Fitting a minibinder to a glycine cleavage H protein

How do you grip a surface that mixes greasy side chains with acids? Nonpolar groups favor burial, while carboxylates pay for leaving water unless they find a partner. This site poses that problem on the glycine cleavage system H protein from Acidobacteriota. All structures and binding outcomes here come from computation, not measurement.

Target: MGNNPNDIIKVTVDKFIFTFPVGLRYSDSGLWIRLEEGLARVGLSDFAQQRNGDIAFANLPDMGSLVDAGDEIASIETVKVNISLPSPLKGRIVETNSALEDSPELINQDPYGSGWMVVLEVEGLEQEIGKLLDADAYARIAQQQADAELKL

Starting binder: LDLYRFLFERAGEIRRDPELAVRVLMMLFFRIARIEDRGIMFERAALFQELVRRMVGDDEDAREKAERLKRNLIRKYREKFGPSEELERLLQ

Here is the predicted structure of the unmutated complex.
Amino acid sequence: MGNNPNDIIKVTVDKFIFTFPVGLRYSDSGLWIRLEEGLARVGLSDFAQQRNGDIAFANLPDMGSLVDAGDEIASIETVKVNISLPSPLKGRIVETNSALEDSPELINQDPYGSGWMVVLEVEGLEQEIGKLLDADAYARIAQQQADAELKL
Amino acid sequence: LDLYRFLFERAGEIRRDPELAVRVLMMLFFRIARIEDRGIMFERAALFQELVRRMVGDDEDAREKAERLKRNLIRKYREKFGPSEELERLLQ
Repeated sequence: MGNNPNDIIKVTVDKFIFTFPVGLRYSDSGLWIRLEEGLARVGLSDFAQQRNGDIAFANLPDMGSLVDAGDEIASIETVKVNISLPSPLKGRIVETNSALEDSPELINQDPYGSGWMVVLEVEGLEQEIGKLLDADAYARIAQQQADAELKL
Repeated sequence: LDLYRFLFERAGEIRRDPELAVRVLMMLFFRIARIEDRGIMFERAALFQELVRRMVGDDEDAREKAERLKRNLIRKYREKFGPSEELERLLQ
């Protein structure tokens, strides 16, 4: 169960359930990364989308753009706040999810599927993706953050 | 009801603050999007359109975002109740 890349870690905090697919990598800013035939698909995690609430706008970079790790790769806008999402990797934007222009709620409804945001071309992808958090490590961070928010 | 009356009375002030205008419209969009009654949702979409006309001025970012919210509202309505040519014309 824990070793299958299709497995999902579930963390329950109070009445909320957060999911963390085992086969993905994660940034500490709340992005997931999936390795796809030498490319990196990136989206917002279930934990991050639940914390941010309903998304009214998703703003994606131009195709062909170059980004360094930490540069804004995307932003989301909610009623409460606009959130800049730092790139987890250095690379070139080779695909963007144009559906998010009119359907940003896909990020809320299907974060690991149709809610994906960009695809990056990354030099040394296998080595670079190994530097990111695995599902277990990210789930522990998310649980700690969620627990801290309950005590406020 | 009281919320819409308040916004209509304040539309001129809101128009002078494009960021506020967009935030108000986002709030209204989410309230309308969860309405389950066809007639009520249509009526509130009409009020939304009128508020867009009054609260959104010449700021290009605010205009673009208002148009995106209108398109999303049409889609939400279509998903729940099927297409409505009347609503699509109203929100153009």

The binder's second and fourth helices face the target's strand residues Ala56, Phe57 and Glu77, loop residue Val79, and helical acids Asp102 and Glu105. Each step mutates the incumbent, the best binder so far.

Problem: What does phenylalanine 30 to leucine do in helix 2?

Solution: Predicted binding is weaker, and the incumbent stays. The ring lies against the target's Asp54, Ala56 and Val79, whereas leucine reaches only Asp54, probably leaving nonpolar surface uncovered.

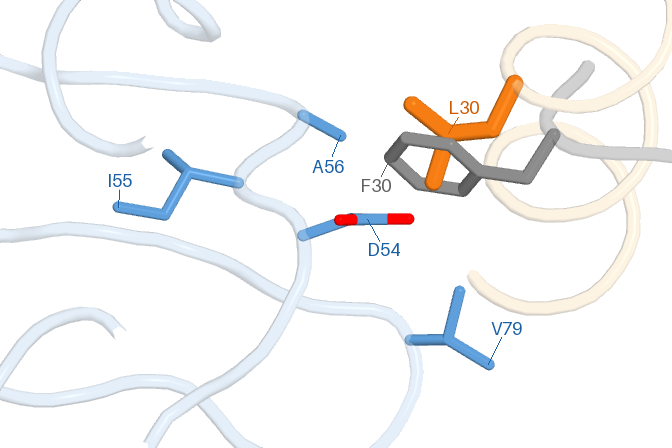
Phenylalanine 30 (old, gray) to leucine (new, orange), with the target's Asp54, Ala56 and Val79 in blue. In every panel, a dashed line is a polar contact in that particular model; the description keeps to bonds found in a majority of the models.

Problem: What about lysine 65 to aspartate, arginine 68 to methionine and arginine 75 to histidine, all in helix 4?

Solution: Computed binding goes down sharply, with no reliable placement on the target. The originals contact the target's Phe57, Glu77 and Glu105, among others. Losing positive charge beside acids is a plausible cause, though no mutation is isolated.

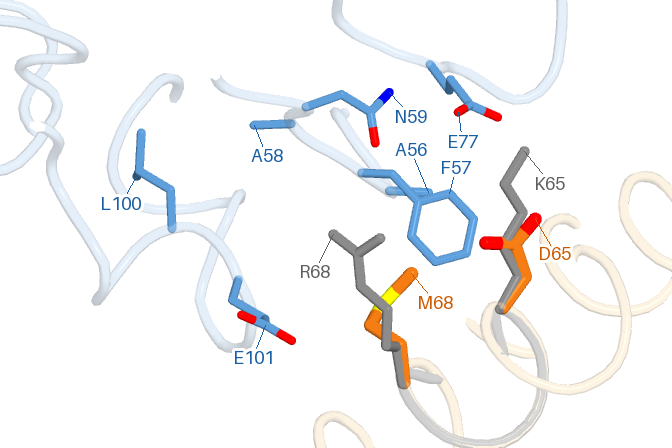
Arginine 68 to methionine and lysine 65 to aspartate, overlaid on the earlier pose near the target's Phe57 and Glu77.

Problem: How does phenylalanine 30 to methionine fare?

Solution: It is predicted to be very harmful. Methionine keeps the target's Asp54 and Ala56 but, like leucine, misses Val79, suggesting the ring's breadth matters. The contacts do not explain why it fares worse than leucine.

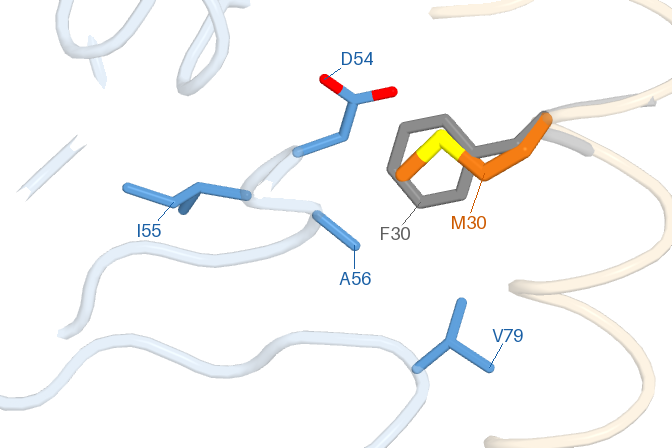
Phenylalanine 30 to methionine beside the target's Asp54, Ala56 and Val79.

Problem: What follows from arginine 71 to asparagine in helix 4?

Solution: Predicted binding is about the same, so the incumbent remains. A salt bridge to the target's Asp102 disappears, along with hydrogen bonds from binder Arg68 and Arg75. That bridge appears dispensable.

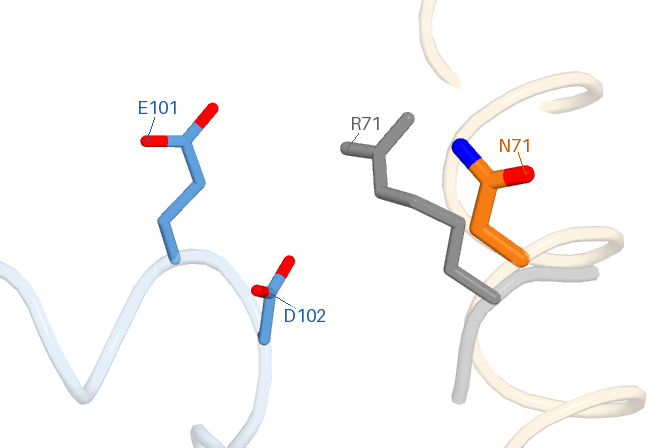
Arginine 71 to asparagine near the target's Glu101 and Asp102.

Problem: And arginine 15 to lysine in helix 1?

Solution: This is predicted to be harmless, but is not adopted. The charge is preserved, and neither side chain holds a lasting contact with the target.

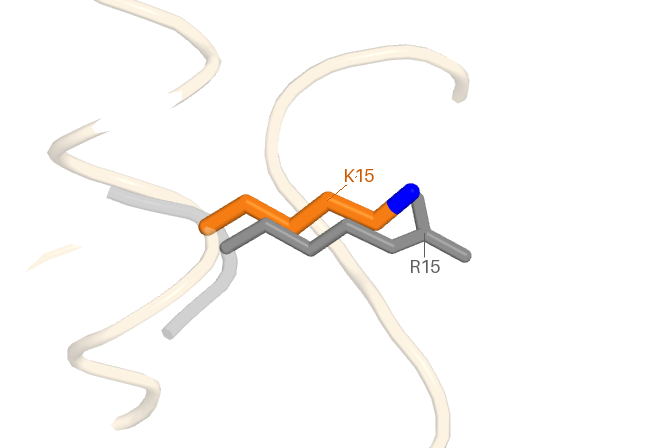
Arginine 15 to lysine, with no target residue close enough to draw.

Problem: What happens with arginine 23 to lysine, methionine 41 to phenylalanine and arginine 68 to lysine?

Solution: Predicted binding is stronger, and all three carry forward. In helix 2, Arg23 hydrogen-bonds to the target's Val79 backbone; Lys23 instead rests against Val79 and bonds to Asn82 and the Thr78 backbone. Lys68 stays on the target's Phe57, trading a backbone bond with Ala58 for a salt bridge to Glu101. Phe41, in helix 3, has no steady target partner. The credit cannot be divided.

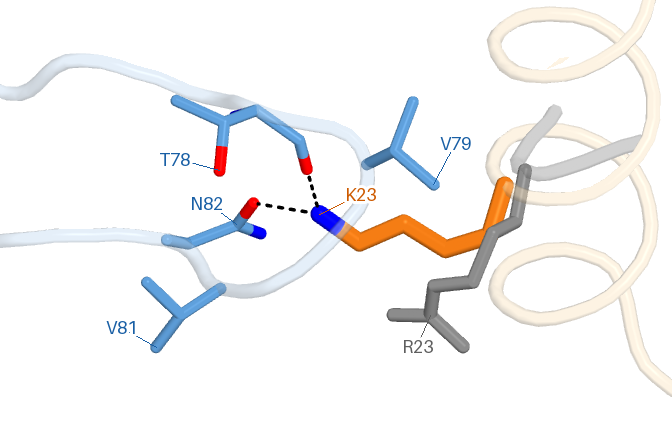
Arginine 23 to lysine beside the target's Thr78, Val79 and Asn82.

Problem: Where does lysine 68 to asparagine lead?

Solution: Computed binding goes down. Asparagine still touches the target's Phe57, but a backbone hydrogen bond replaces the Glu101 salt bridge. A short, neutral amide probably suits this acidic neighborhood less well.

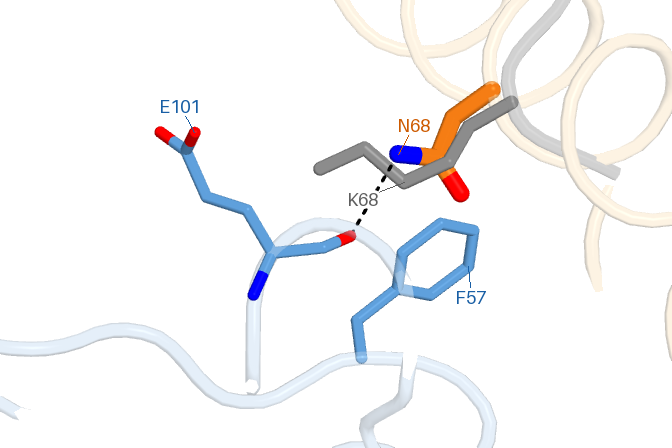
Lysine 68 to asparagine with the target's Phe57 and Glu101.

Problem: What about valine 22 to glutamate, lysine 23 to leucine and lysine 65 to arginine?

Solution: Predicted binding is much weaker, and the docking becomes uncertain. Glutamate puts charge where valine grazes the target's Phe57, leucine cannot make Lys23's hydrogen bonds, and arginine reshapes the partner of the target's Glu77. Any could be responsible.

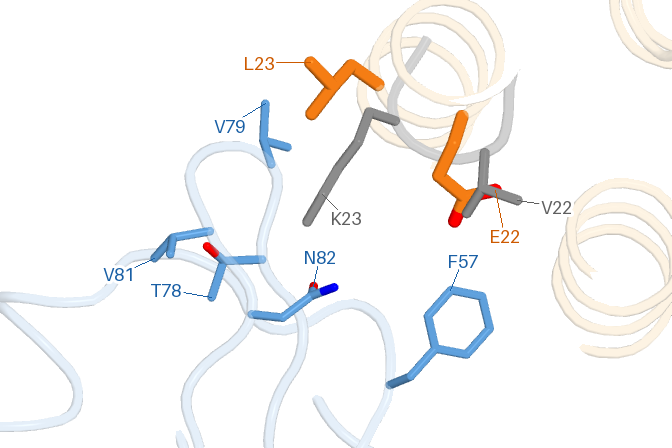
Lysine 23 to leucine and valine 22 to glutamate near the target's Phe57, Val79 and Asn82.

Problem: What does lysine 65 to phenylalanine do alone?

Solution: Computed binding drops steeply, leaving no dependable arrangement. Lysine lays its carbon chain on the target's Phe57 and pairs its charged tip with Glu77. A ring cannot supply that charge, which may explain the loss.

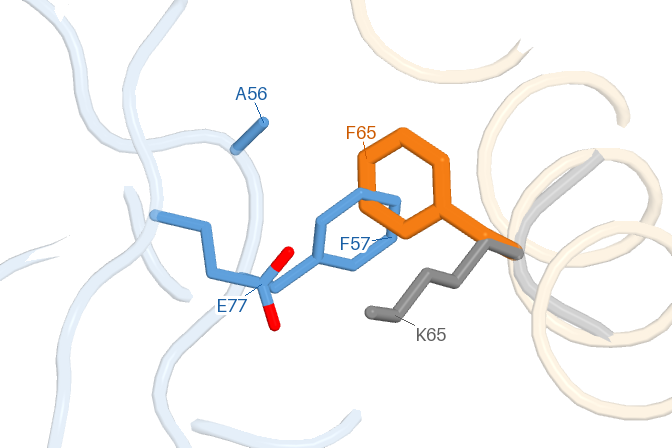
Lysine 65 to phenylalanine, overlaid on the earlier pose beside the target's Phe57 and Glu77.

Problem: How about lysine 23 to phenylalanine?

Solution: The mutation is predicted to be harmful. The ring only brushes the target's Val79 and gives up the bonds to Thr78 and Asn82. This spot seems to favor a flexible hydrogen-bond donor.

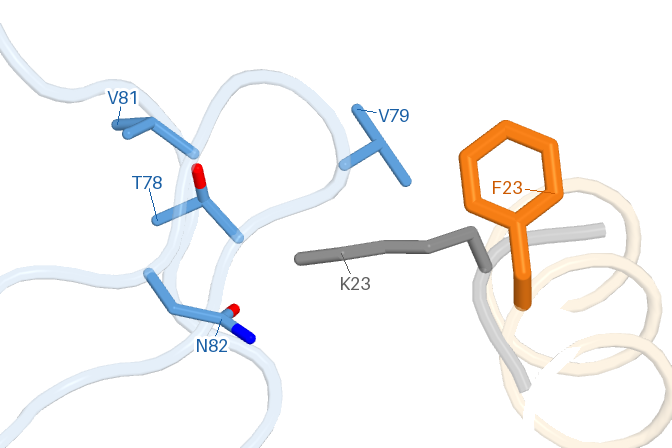
Lysine 23 to phenylalanine near the target's Thr78, Val79 and Asn82.

Problem: What comes of phenylalanine 30 to valine, lysine 68 to glutamine and arginine 75 to tyrosine?

Solution: Predicted binding is far weaker, with no trustworthy model of the complex. The ring over the target's Val79 goes, as do the charges facing Glu101 and Glu105. The losses may compound.

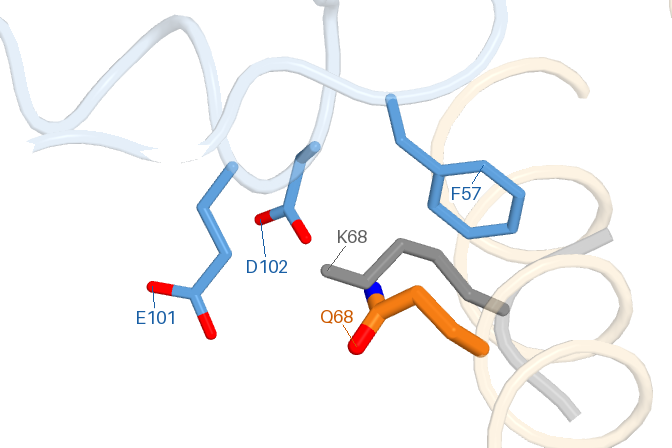
Lysine 68 to glutamine near the target's Phe57, Glu101 and Asp102.

Problem: What does alanine 33 to lysine do in helix 2?

Solution: It is predicted to be helpful and joins the incumbent. Alanine has no steady contact, and lysine just skims the target's Glu105. That acid gains a hydrogen bond from binder Asn72 and loses its bridge to Lys76, while binder Arg71 pairs with Asp102 again. Extra positive charge may help, though the direct contact explains little.

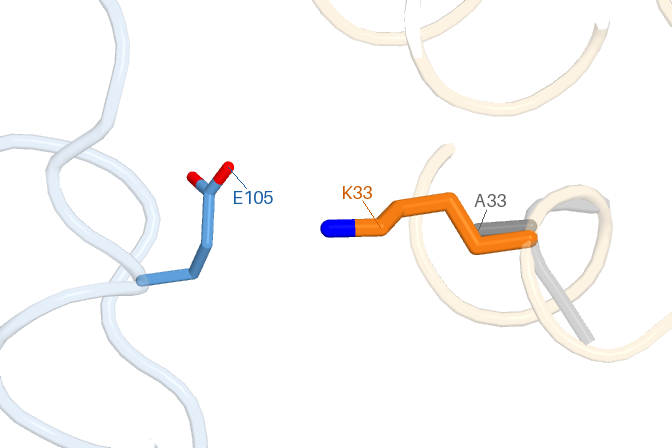
Alanine 33 to lysine near the target's Glu105.

Problem: What about leucine 1 to proline, arginine 15 to lysine and asparagine 72 to arginine?

Solution: Computed binding goes up, making this the new incumbent. In helix 4, Asn72 bonds to the target's Glu105; Arg72 instead lies against Phe57 and Pro104 and donates hydrogen bonds to the backbones of Ala56, Glu101 and Asp102. Tying strand to helix this way is the likeliest cause, since positions 1 and 15 lack steady target contacts, but it is not tested alone.

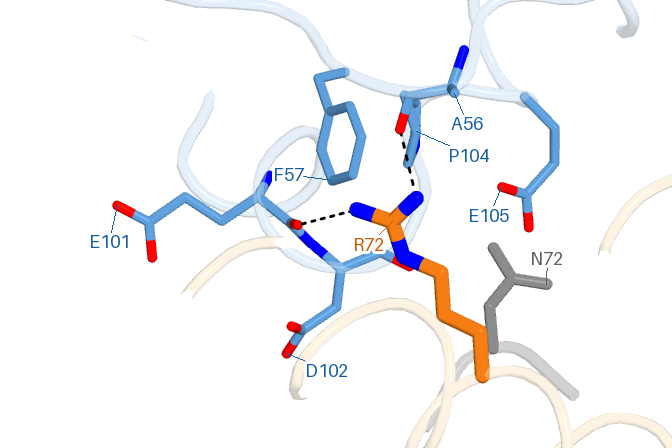
Asparagine 72 to arginine among the target's Ala56, Phe57, Glu101, Asp102 and Pro104.

Problem: How do glutamate 19 to alanine, methionine 26 to isoleucine and arginine 72 to methionine fare?

Solution: They are predicted to be very harmful together. In helix 2, Met26 spans the target's Ala56, Phe57, Glu77, Thr78 and Val79; shorter, branched isoleucine misses Glu77 and Thr78. Met72 retains only Pro104, losing the backbone bonds. Either loss could matter, while position 19 has no steady contact.

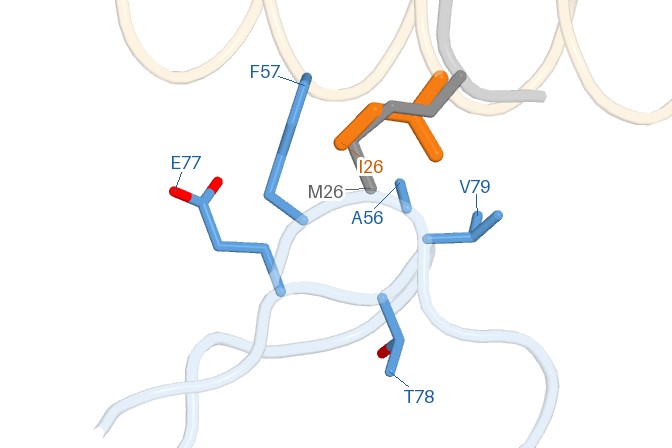
Methionine 26 to isoleucine beside the target's Phe57, Glu77, Thr78 and Val79.

Problem: And phenylalanine 30 to methionine, lysine 68 to tyrosine and arginine 75 to glutamine?

Solution: Computed binding falls a long way, and the binder's position is unresolved. Met30 is already costly alone. Putting a ring where lysine meets the target's Phe57, and removing the charge paired with Glu105, may add to that.

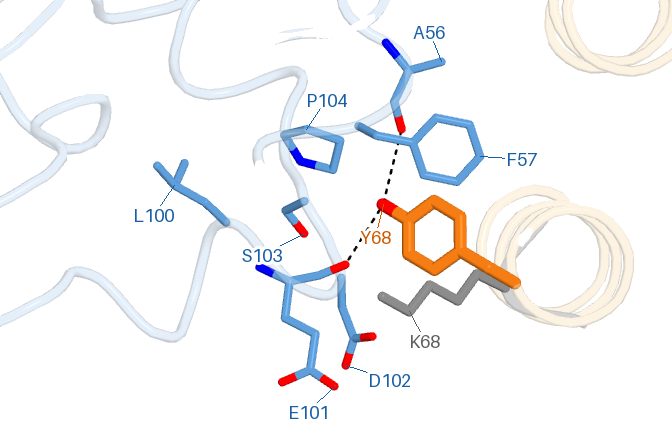
Lysine 68 to tyrosine near the target's Phe57 and Glu101.

Problem: What does lysine 65 to glutamate do?

Solution: Predicted binding is drastically weaker, with no credible docking. An acid replaces the salt-bridge partner of the target's Glu77, presumably turning attraction into repulsion.

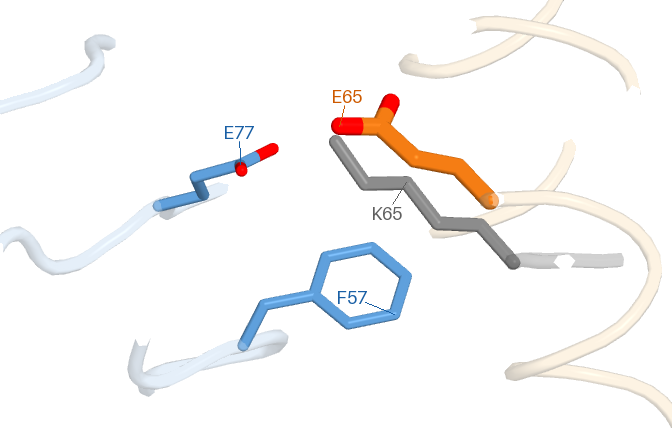
Lysine 65 to glutamate beside the target's Phe57 and Glu77.

Problem: What follows from lysine 23 to histidine, arginine 72 to leucine and arginine 75 to serine?

Solution: Computed binding goes down heavily. His23 contacts only the target's Val79, Leu72 rests on Asp102 and Pro104 without hydrogen bonds, and Ser75 hardly reaches Asp102, abandoning Ser103 and Glu105. Much of the polar network vanishes, though individual costs are unknown.

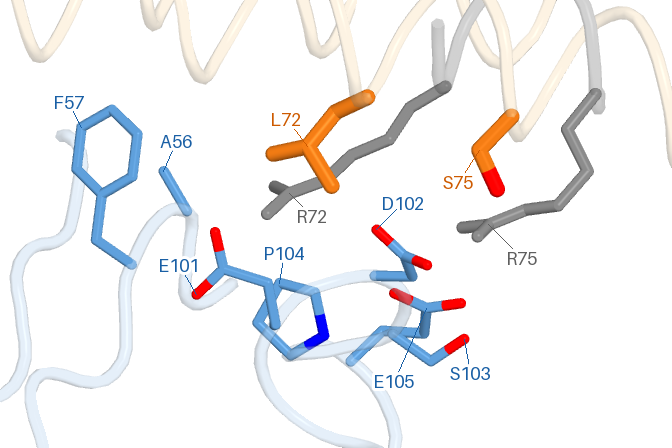
Arginine 72 to leucine and arginine 75 to serine near the target's Asp102, Pro104 and Glu105.

The best design is the incumbent from step 13, with a confidently modelled interface and far stronger predicted binding than the start. It carries Pro1, Lys15, Lys23, Lys33, Phe41, Lys68 and Arg72.

Final binder: PDLYRFLFERAGEIKRDPELAVKVLMMLFFRIKRIEDRGIFFERAALFQELVRRMVGDDEDAREKAEKLKRRLIRKYREKFGPSEELERLLQ

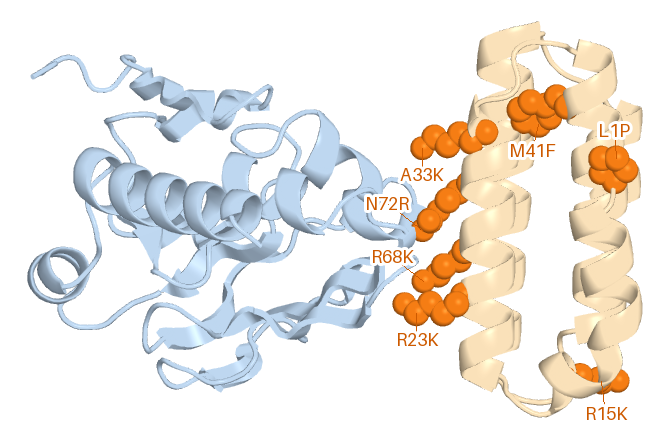
The final complex, with the target pale blue, the binder pale orange and side chains that differ from the start as orange spheres.

The predictions favor a nonpolar center bordered by long, positive side chains. Binder Phe30 covers the target's Ala56 and Val79, while Met26 and Leu69 meet Phe57. Lys65 both touches Phe57 and pairs with Glu77, and Lys68 also lies on that ring. Lys23 bonds to Thr78 and Asn82, Arg72 reaches backbone oxygens across strand and helix, and Arg75 pairs with Glu105. Lys33 helps from the edge. Support for Met26, Arg72 and Arg75 comes from contacts and grouped mutations, and Leu69 is never varied.

The predictions disfavor leucine or methionine at 30, an acid or ring at 65, phenylalanine at 23 and asparagine at 68. The recurring preference is for side chains that pack along their length and hydrogen-bond or pair at their tips.